Student: The target is an Ig-like domain-containing protein, with this sequence: IGKAGTAKEVITRTVKVTNVGRPSMAEDRSTVTAATGMTVTPASASVVKGQSTTLTVAFQPEGVTDKSFRAVSADKTKATVSVSGMTITVNGVAAGKVNIPVVSSNGEFAAVAEITVTAS

The starting minibinder is: SEREVREIERMYEKIERLMEEAKRKKGSGEAARLRKEIMKILIKAMRRLVKLRKKVRREGGSPEIERILDSLAQRLFRHIDLYSPL

In silico complex, binder last:
């Protein structure tokens, strides 16, 4: 009967090394910090046609690795959007109300901001 | 949850059909109307996907359902990306 204790010690050390490196904030993937939430601030805003306002996207907790998202204007004749970093710039085009849906890359969180574009 | 997945899939199929029609009618008033209808369905599908994912997380979903939800999210992103230039 070989040295069973020696084999167990090797296996135990290997398992501990492979398991010890997992961060407490990571989800089931070893190198990823998973989001628990996404916010878009403010949830509603006004902008004068011809002017711009901004919406800020944030993920919780701080340190989330995948902060990617999509934003789109529901009606580009009322307002257009562009994204830079975590900021959505909303350009007012014509008076009216328009929704700006925002969804995280994994489809886990979504928000719809409402923009009111005013004539003046 | 399987019924909820199929509901989202049917919404995506309708979005796809409406997008093809809007491309054929580009520059017309009908294309503008179709874009509004597409956005309405897109927002609804987005909300249902998020609600379903939250439900699955709360109830402890299987790896299989998580993979299906990931696939639905990627399709949603594709629809959003295709909507932008439409």
């Amino acid at each position: 009967i070989g040295k069973a204790g020696t084999a167990k010690e090797v296996i135990t050390r290997t398992v501990k090394v492979t398991n010890v490196g997992r961060p407490s904030m990571a989800e089931d993937r070893s190198t990823v910090t998973a989001a628990t939430g996404m916010t878009v601030t403010p949830a509603s805003a006004s902008v004068v046609k011809g002017q711009s306002t901004t919406l800020t996207v944030a993920f919780q907790p701080e340190g989330v690795t995948d902060k990617s998202f999509r934003a789109v204007s529901a009606d580009k004749t009322k307002a257009t959007v562009s994204v830079s970093g975590m900021t959505i710039t909303v350009n007012g085009v014509a008076a009216g109300k328009v929704n700006i849906p925002v969804v995280s890359s994994n489809g886990e969180f979504a928000a719809v901001a409402e923009i009111t574009v005013t004539a003046s | 949850s399987e019924r909820e997945v199929r509901e989202i899939e049917r919404m995506y199929e309708k979005i796809e059909r409406l997008m093809e029609e809007a491309k054929r009618k580009k520059g017309s008033g009908e294309a503008a109307r179709l874009r509004k209808e597409i956005m309405k369905i897109l927002i609804k599908a987005m909300r249902r996907l998020v609600k379903l994912r939250k439900k699955v997380r709360r109830e402890g979903g299987s790896p299989e359902i998580e993979r299906i939800l990931d696939s639905l999210a990627q399709r949603l992103f594709r629809h959003i990306d295709l909507y932008s230039p439409l």

Tutor: Every structure and outcome we discuss is a computed prediction, with no measured affinity behind it.

Student: Say whether V50H in the binder raises predicted binding.

Tutor: It doesn't; it lowers it. V50, on the binder's second helix, rests against the target's E108, F109 and A110. With histidine, no reliable bound arrangement emerges. A bulky, polar ring probably suits this patch less than a compact hydrocarbon does. The starting design remains our template.

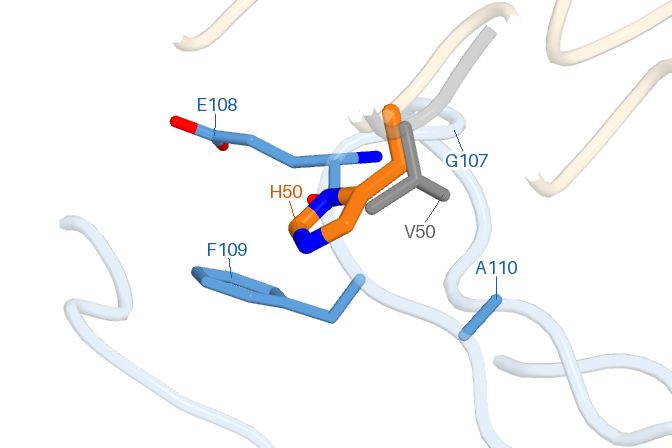
V50H overlaid on the earlier pose near target G107 to A110, with the old side chain gray, the new one orange and target residues blue. Each close-up shows one of several predicted models, with close polar atoms joined by dashes; the discussion ignores those that don't recur across predictions.

Student: Does V50I strengthen the modelled binding?

Tutor: No, binding is predicted to get weaker. Isoleucine keeps the target's F109 and A110 but loses E108, while the binder's F77 picks up target G107. The chemistry is still hydrophobic, so shape seems to matter here too.

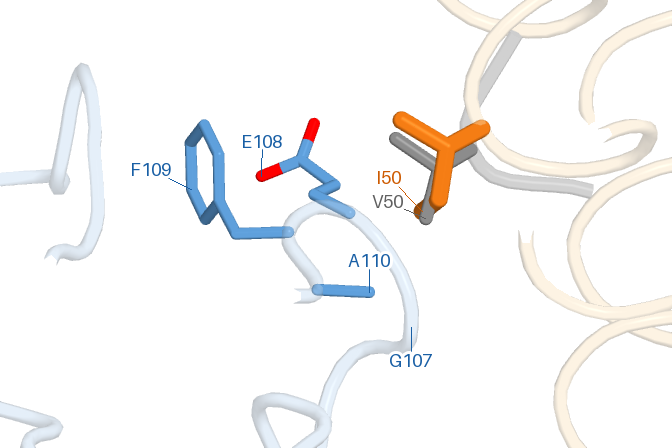
V50I beside target G107, E108, F109 and A110.

Student: Tell me if Y83H compromises predicted binding.

Tutor: Yes, it is compromised. Y83, on the binder's third helix, hydrogen-bonds to the backbone of target A74, whereas the shorter histidine makes no lasting contact. Binder M39 also loses target P101, and binder F77 loses target S104. Tyrosine's reach may help seat the wider interface.

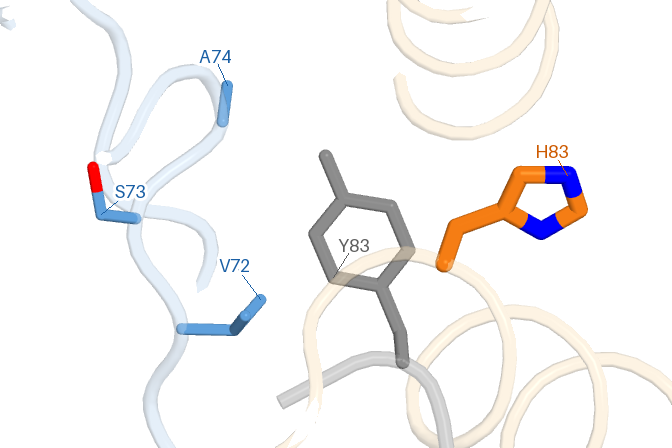
Y83H beside target V72, S73 and A74.

Student: What's the verdict on R57D+D81T?

Tutor: Unfavourable, with much weaker predicted binding. In the template, binder R57 forms a salt bridge with target E108, and binder D81 forms one with target R70. Aspartate would put a negative charge near E108, and threonine has no charge to offer R70. The design has no dependable pose, and we can't divide the blame between the replacements.

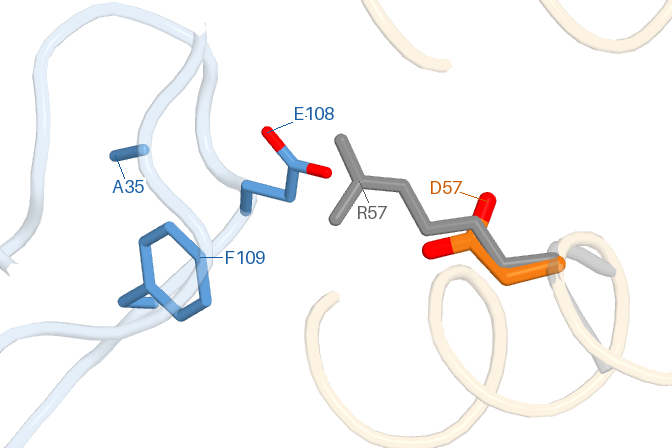
R57D overlaid on the earlier pose near target A35, E108 and F109.

Student: If we make R53V+F77R, do we lose predicted affinity?

Tutor: No, we gain a great deal, and this design becomes the template. On the second helix, R53 lay against target E108; valine touches both G107 and E108. On the third, F77 contacted the target's R70, V103, S104 and S105. Arginine keeps R70 and S105 and hydrogen-bonds to the S105 backbone. Binder K54 also comes to rest on target F109.

The new hydrogen bond and closer packing may outweigh having a positive charge near target R70, but neither replacement can take the credit alone.

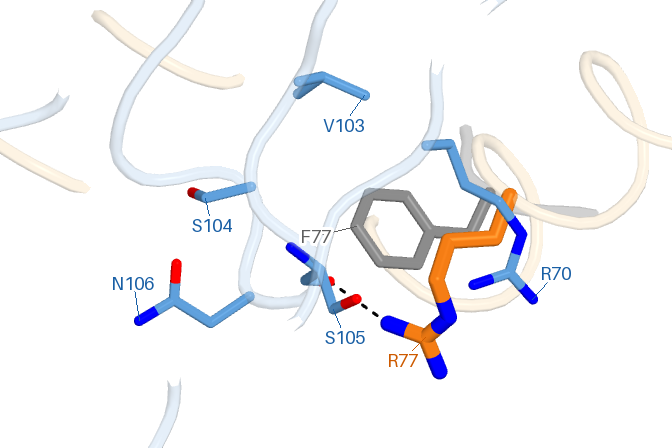
F77R beside target R70 and V103 to N106.

Student: Can the R57Q variant out-bind the template in the model?

Tutor: No, it is predicted to fall far short. Glutamine is polar but neutral, so it cannot keep binder R57's salt bridge with target E108, and the complex has no convincing pose. That suggests the charge matters.

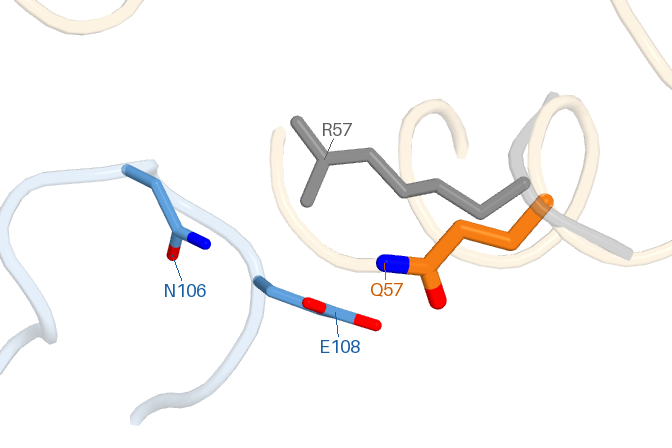
R57Q overlaid on the earlier pose near target N106 and E108.

Student: Say whether Y83L raises predicted binding.

Tutor: It doesn't; it lowers it. In this template, Y83 lies against target V72 and A74 and bonds to the A74 backbone. Leucine has no hydroxyl and only grazes V72. The binder shifts, and its K54 leaves target F109. Its R35 gains a hydrogen bond to the target's S73 backbone, but also comes close to the like-charged target K76.

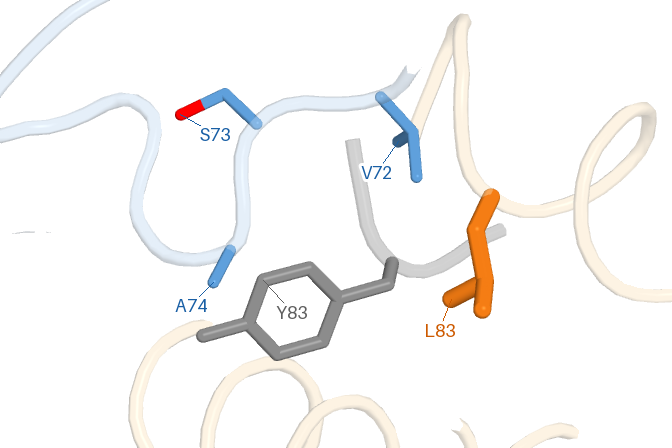
Y83L beside target V72, S73 and A74.

Student: Does V50T strengthen the modelled binding?

Tutor: No, binding is predicted to get much weaker. Threonine is about valine's size, yet of target E108, F109 and A110 it just brushes A110. The pose moves: binder I80 gains target V103, but binder I43, V53 and K54 lose target P101, E108 and F109, respectively. With histidine and isoleucine also faring worse, this spot apparently needs both valine's shape and its nonpolar surface.

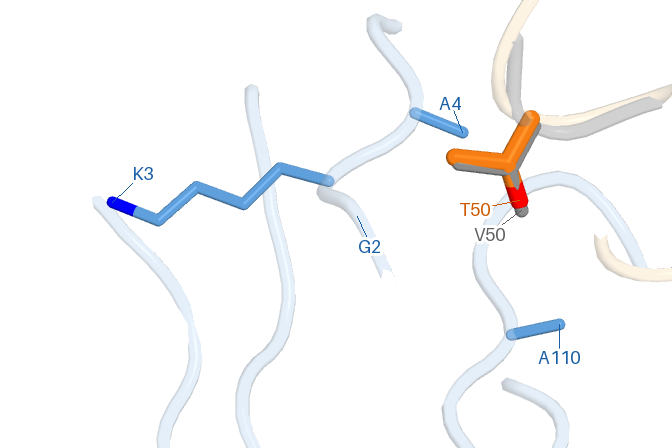
V50T near target G2, K3, A4 and A110, with the old binder overlaid on the new pose.

Student: Tell me if L49I+R57I compromises predicted binding.

Tutor: Yes, severely. Binder L49 only skims target G107, while R57 pairs with target E108. With both changed to isoleucine, the model finds no trustworthy pose. Losing the salt bridge is the likelier cause, given R57Q, though L49I may contribute.

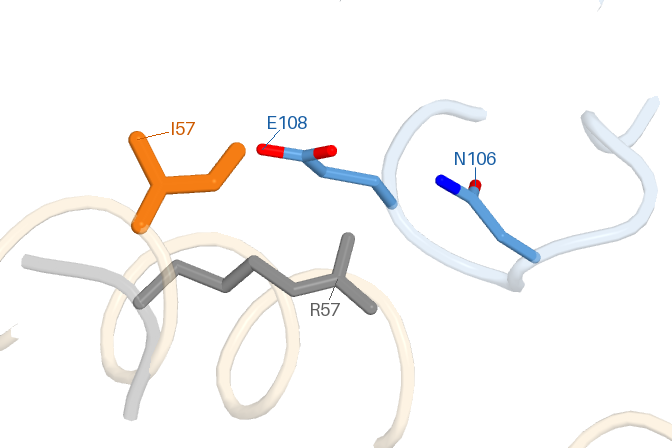
R57I overlaid on the earlier pose near target N106 and E108.

Student: What's the verdict on M39E?

Tutor: Unfavourable, with a large drop in predicted binding. M39, on the binder's second helix, nestles against target A74 and P101. Glutamate leaves the design without a reliable pose, plausibly because covering a charge with those nonpolar residues is costly.

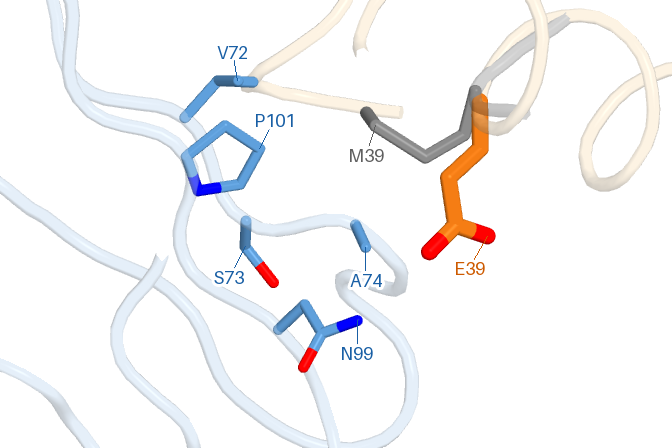
M39E overlaid on the earlier pose near target V72, S73, A74, N99 and P101.

Student: If we make K54L, do we lose predicted affinity?

Tutor: Yes, it falls sharply. Binder K54 lies along target E108 and F109, and with leucine no credible complex forms in the model. Leucine could in principle suit a phenylalanine, but it lacks lysine's length and the positive charge that may complement E108.

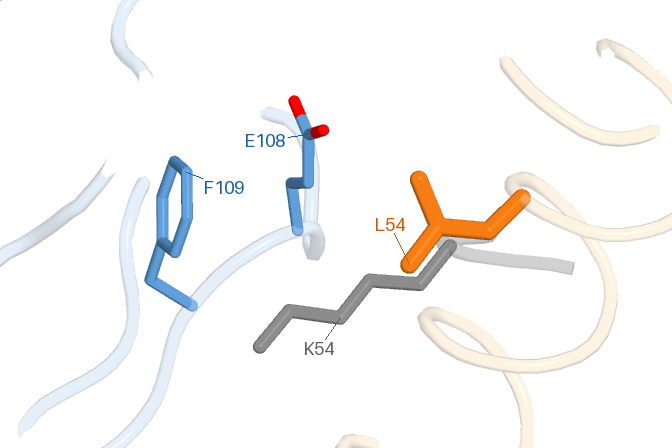
K54L overlaid on the earlier pose near target E108 and F109.

Student: Can the K54R variant out-bind the template in the model?

Tutor: Yes, it is predicted to, and it becomes the template. Arginine keeps the contact with target E108 and, in place of F109, reaches target T12 and hydrogen-bonds to its backbone. Retaining the charge while extending the reach probably explains the gain.

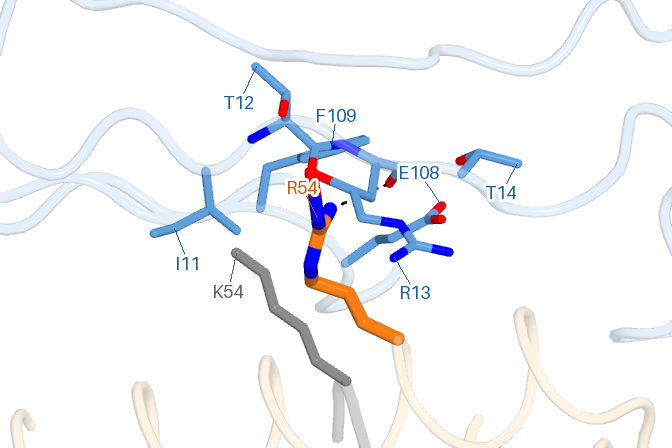
K54R beside target I11 to T14, E108 and F109.

Student: Say whether Y83I raises predicted binding.

Tutor: It doesn't; it lowers it. Like leucine, isoleucine gives up target A74 and its hydrogen bond, and hardly meets V72. Again the binder moves, bringing its R35 to the target's S73 backbone and near the positive K76. Neither aliphatic side chain nor histidine seems able to supply tyrosine's combination of a long ring and a hydroxyl.

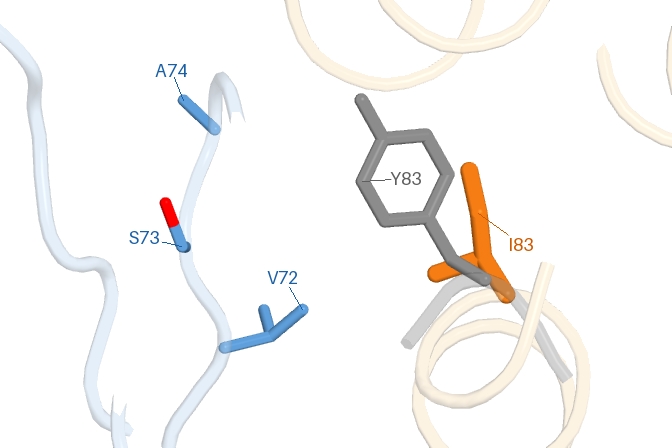
Y83I beside target V72, S73 and A74.

Student: Does A73Q strengthen the modelled binding?

Tutor: No, binding is predicted to get far weaker. A73, on the binder's third helix, sits against target N106. Glutamine instead reaches G107 and E108, bonding to the E108 backbone. But the pose shifts, binder V53 loses target G107, and the backbone of binder P85 loses its hydrogen bond to target K76. The longer side chain appears to gain its contacts at the expense of the overall fit.

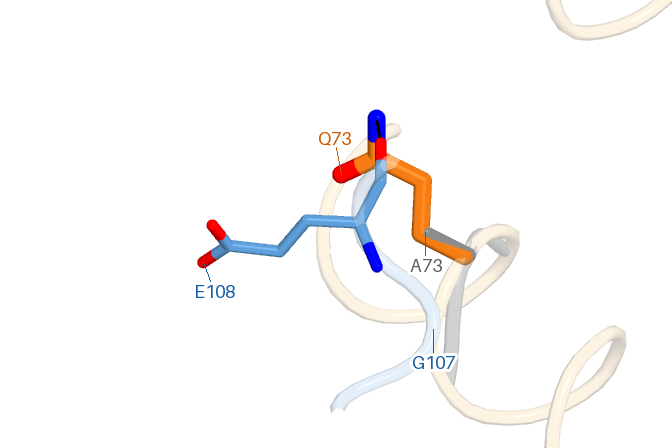
A73Q near target G107 and E108, with the old binder overlaid on the new pose.

Student: Tell me if R57W compromises predicted binding.

Tutor: Yes, badly. Tryptophan offers a broad surface but no salt bridge to target E108, and the pose becomes uncertain. Every design so far that removes this arginine does much worse, which points to a need for its positive charge.

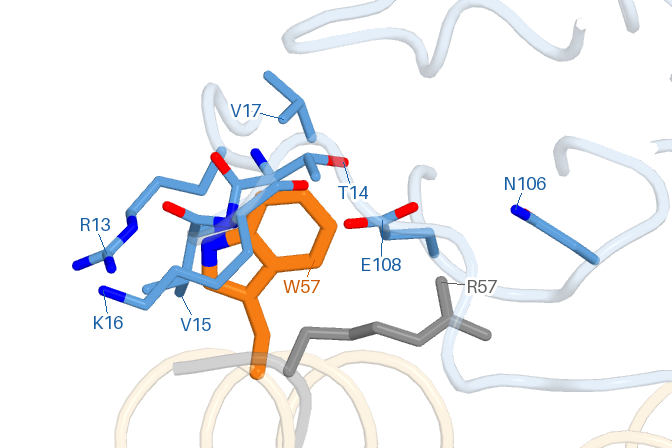
R57W overlaid on the earlier pose near target R13 to V17, N106 and E108.

Student: What's the verdict on R54A?

Tutor: Unfavourable, with far weaker predicted binding. Alanine loses arginine's contacts with target T12 and E108 and makes no stable ones of its own. As the binder repositions, its R57 loses the salt bridge to E108, its V53 leaves target G107, and its D81 no longer lies against target R70. Taken with K54L, this suggests that a long, positive side chain here steadies its neighbours too.

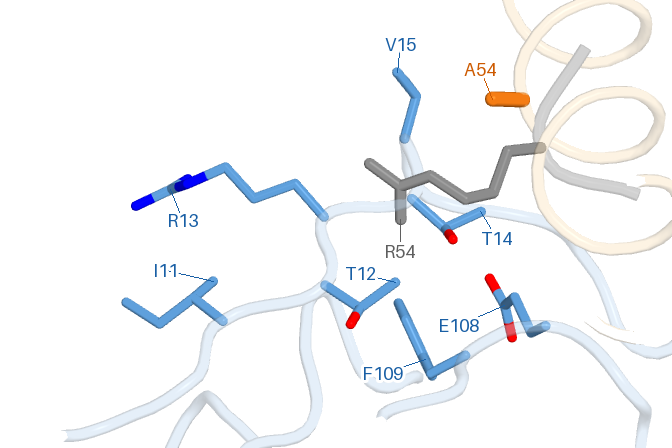
R54A beside target I11 to V15, E108 and F109.

Student: If we make A73L, do we lose predicted affinity?

Tutor: Yes, a lot of it. Leucine keeps alanine's contact with target N106 and adds G107, so the contacts alone don't explain the loss. Since polar glutamine and nonpolar leucine both fare poorly, there may be little room beside this target loop.

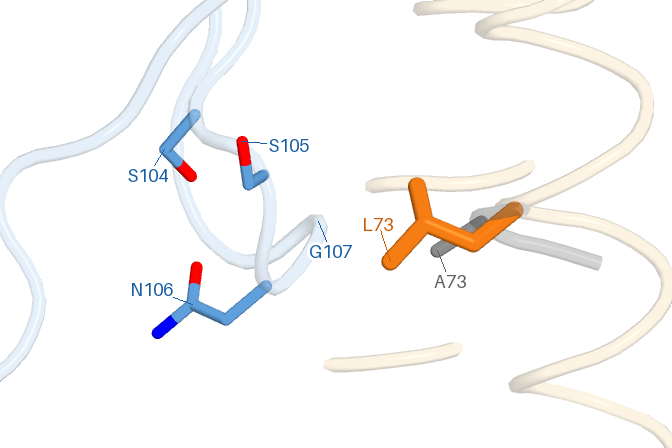
A73L beside target S104 to G107.

Student: Can the I80V+S84V variant out-bind the template in the model?

Tutor: No, it is predicted to fall far short. Binder I80 spans target R70 and V72, and the shorter valine keeps only V72. Binder S84 lightly touches target V72 and K76; valine there sits against V72, with its backbone bonding to K76.

The pose also shifts. Binder I43 trades target P101 for N99 and V112, binder V50 loses target E108, and binder V53 loses target G107. That rearrangement probably outweighs the local gain, but we can't tell which replacement drives it.

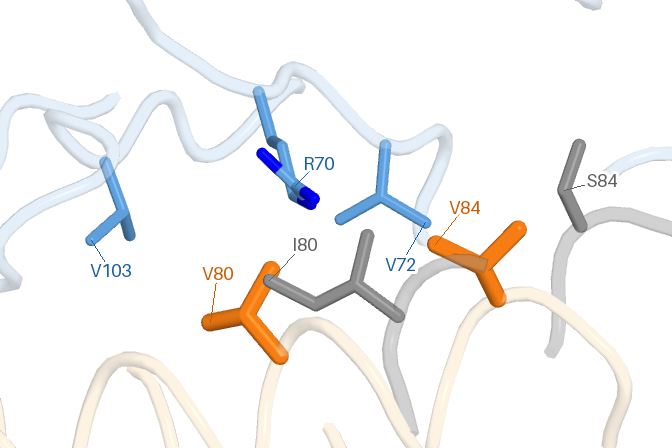
I80V+S84V beside target R70, V72 and V103.

Student: Say whether E66K raises predicted binding.

Tutor: It does, and we carry it forward. Position 66, on the binder's third helix, has no persistent target contact as either glutamate or lysine. Elsewhere, binder R54 gains target F109. The charge reversal may act indirectly, but the contacts offer no clear explanation.

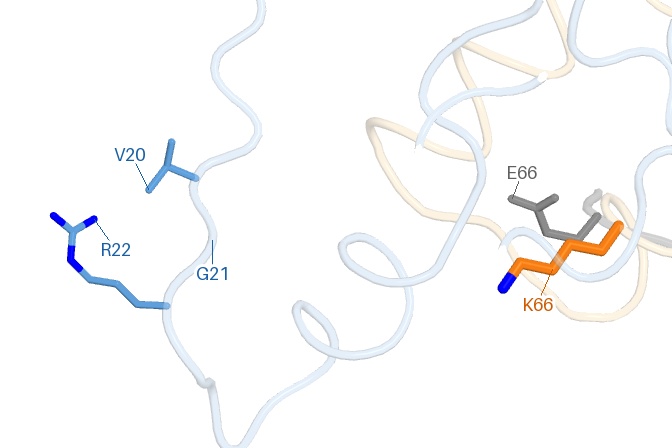
E66K with target V20, G21 and R22.

Student: Which design is best overall?

Tutor: The one carrying R53V+K54R+E66K+F77R. It has a confidently modelled interface and is predicted to bind far better than the start. Its sequence is: SEREVREIERMYEKIERLMEEAKRKKGSGEAARLRKEIMKILIKAMRRLVKLVRKVRREGGSPEIKRILDSLAQRLRRHIDLYSPL

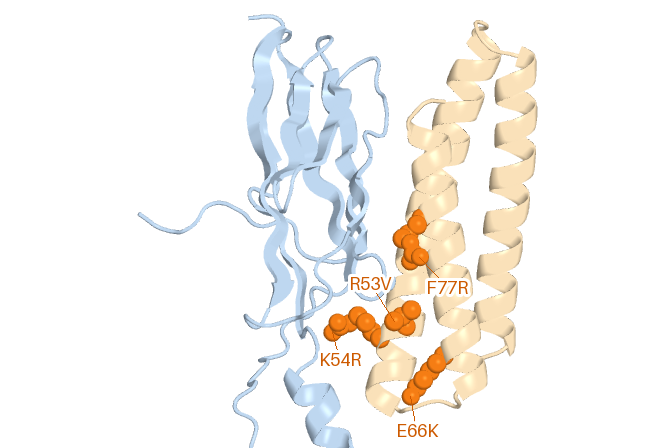
The final complex, with the target pale blue, the binder pale orange and side chains that differ from the start as orange spheres.

Student: So what does this target want from a binder?

Tutor: The predictions favor a nonpolar centre with charged and hydrogen-bonding residues around it. Binder M39, I43, M46 and L76 cover the target's A74, P101, V103 and A110, and binder I80 lies on target R70 and V72. Binder position 50 prefers valine against target E108 to A110, and position 73 prefers the small alanine beside target N106.

Near target E108, they favor long, positive side chains at binder positions 54 and 57. Arginine does best at both, although the final model shows them simply resting on the target, without the earlier T12 hydrogen bond or E108 salt bridge. Binder Y83 bonds to the target's A74 backbone, and binder D81 pairs with target R70. The binder's V53 and R77 are favored as a pair, and its K66 helps for unclear reasons.

They disfavor a negative charge at binder position 39, polarity or extra bulk at 50, loss of the positive charge at 54 or 57, larger side chains at 73, and substitutes for tyrosine at 83. Above all, they favor keeping the whole interface seated over adding a local contact that displaces it.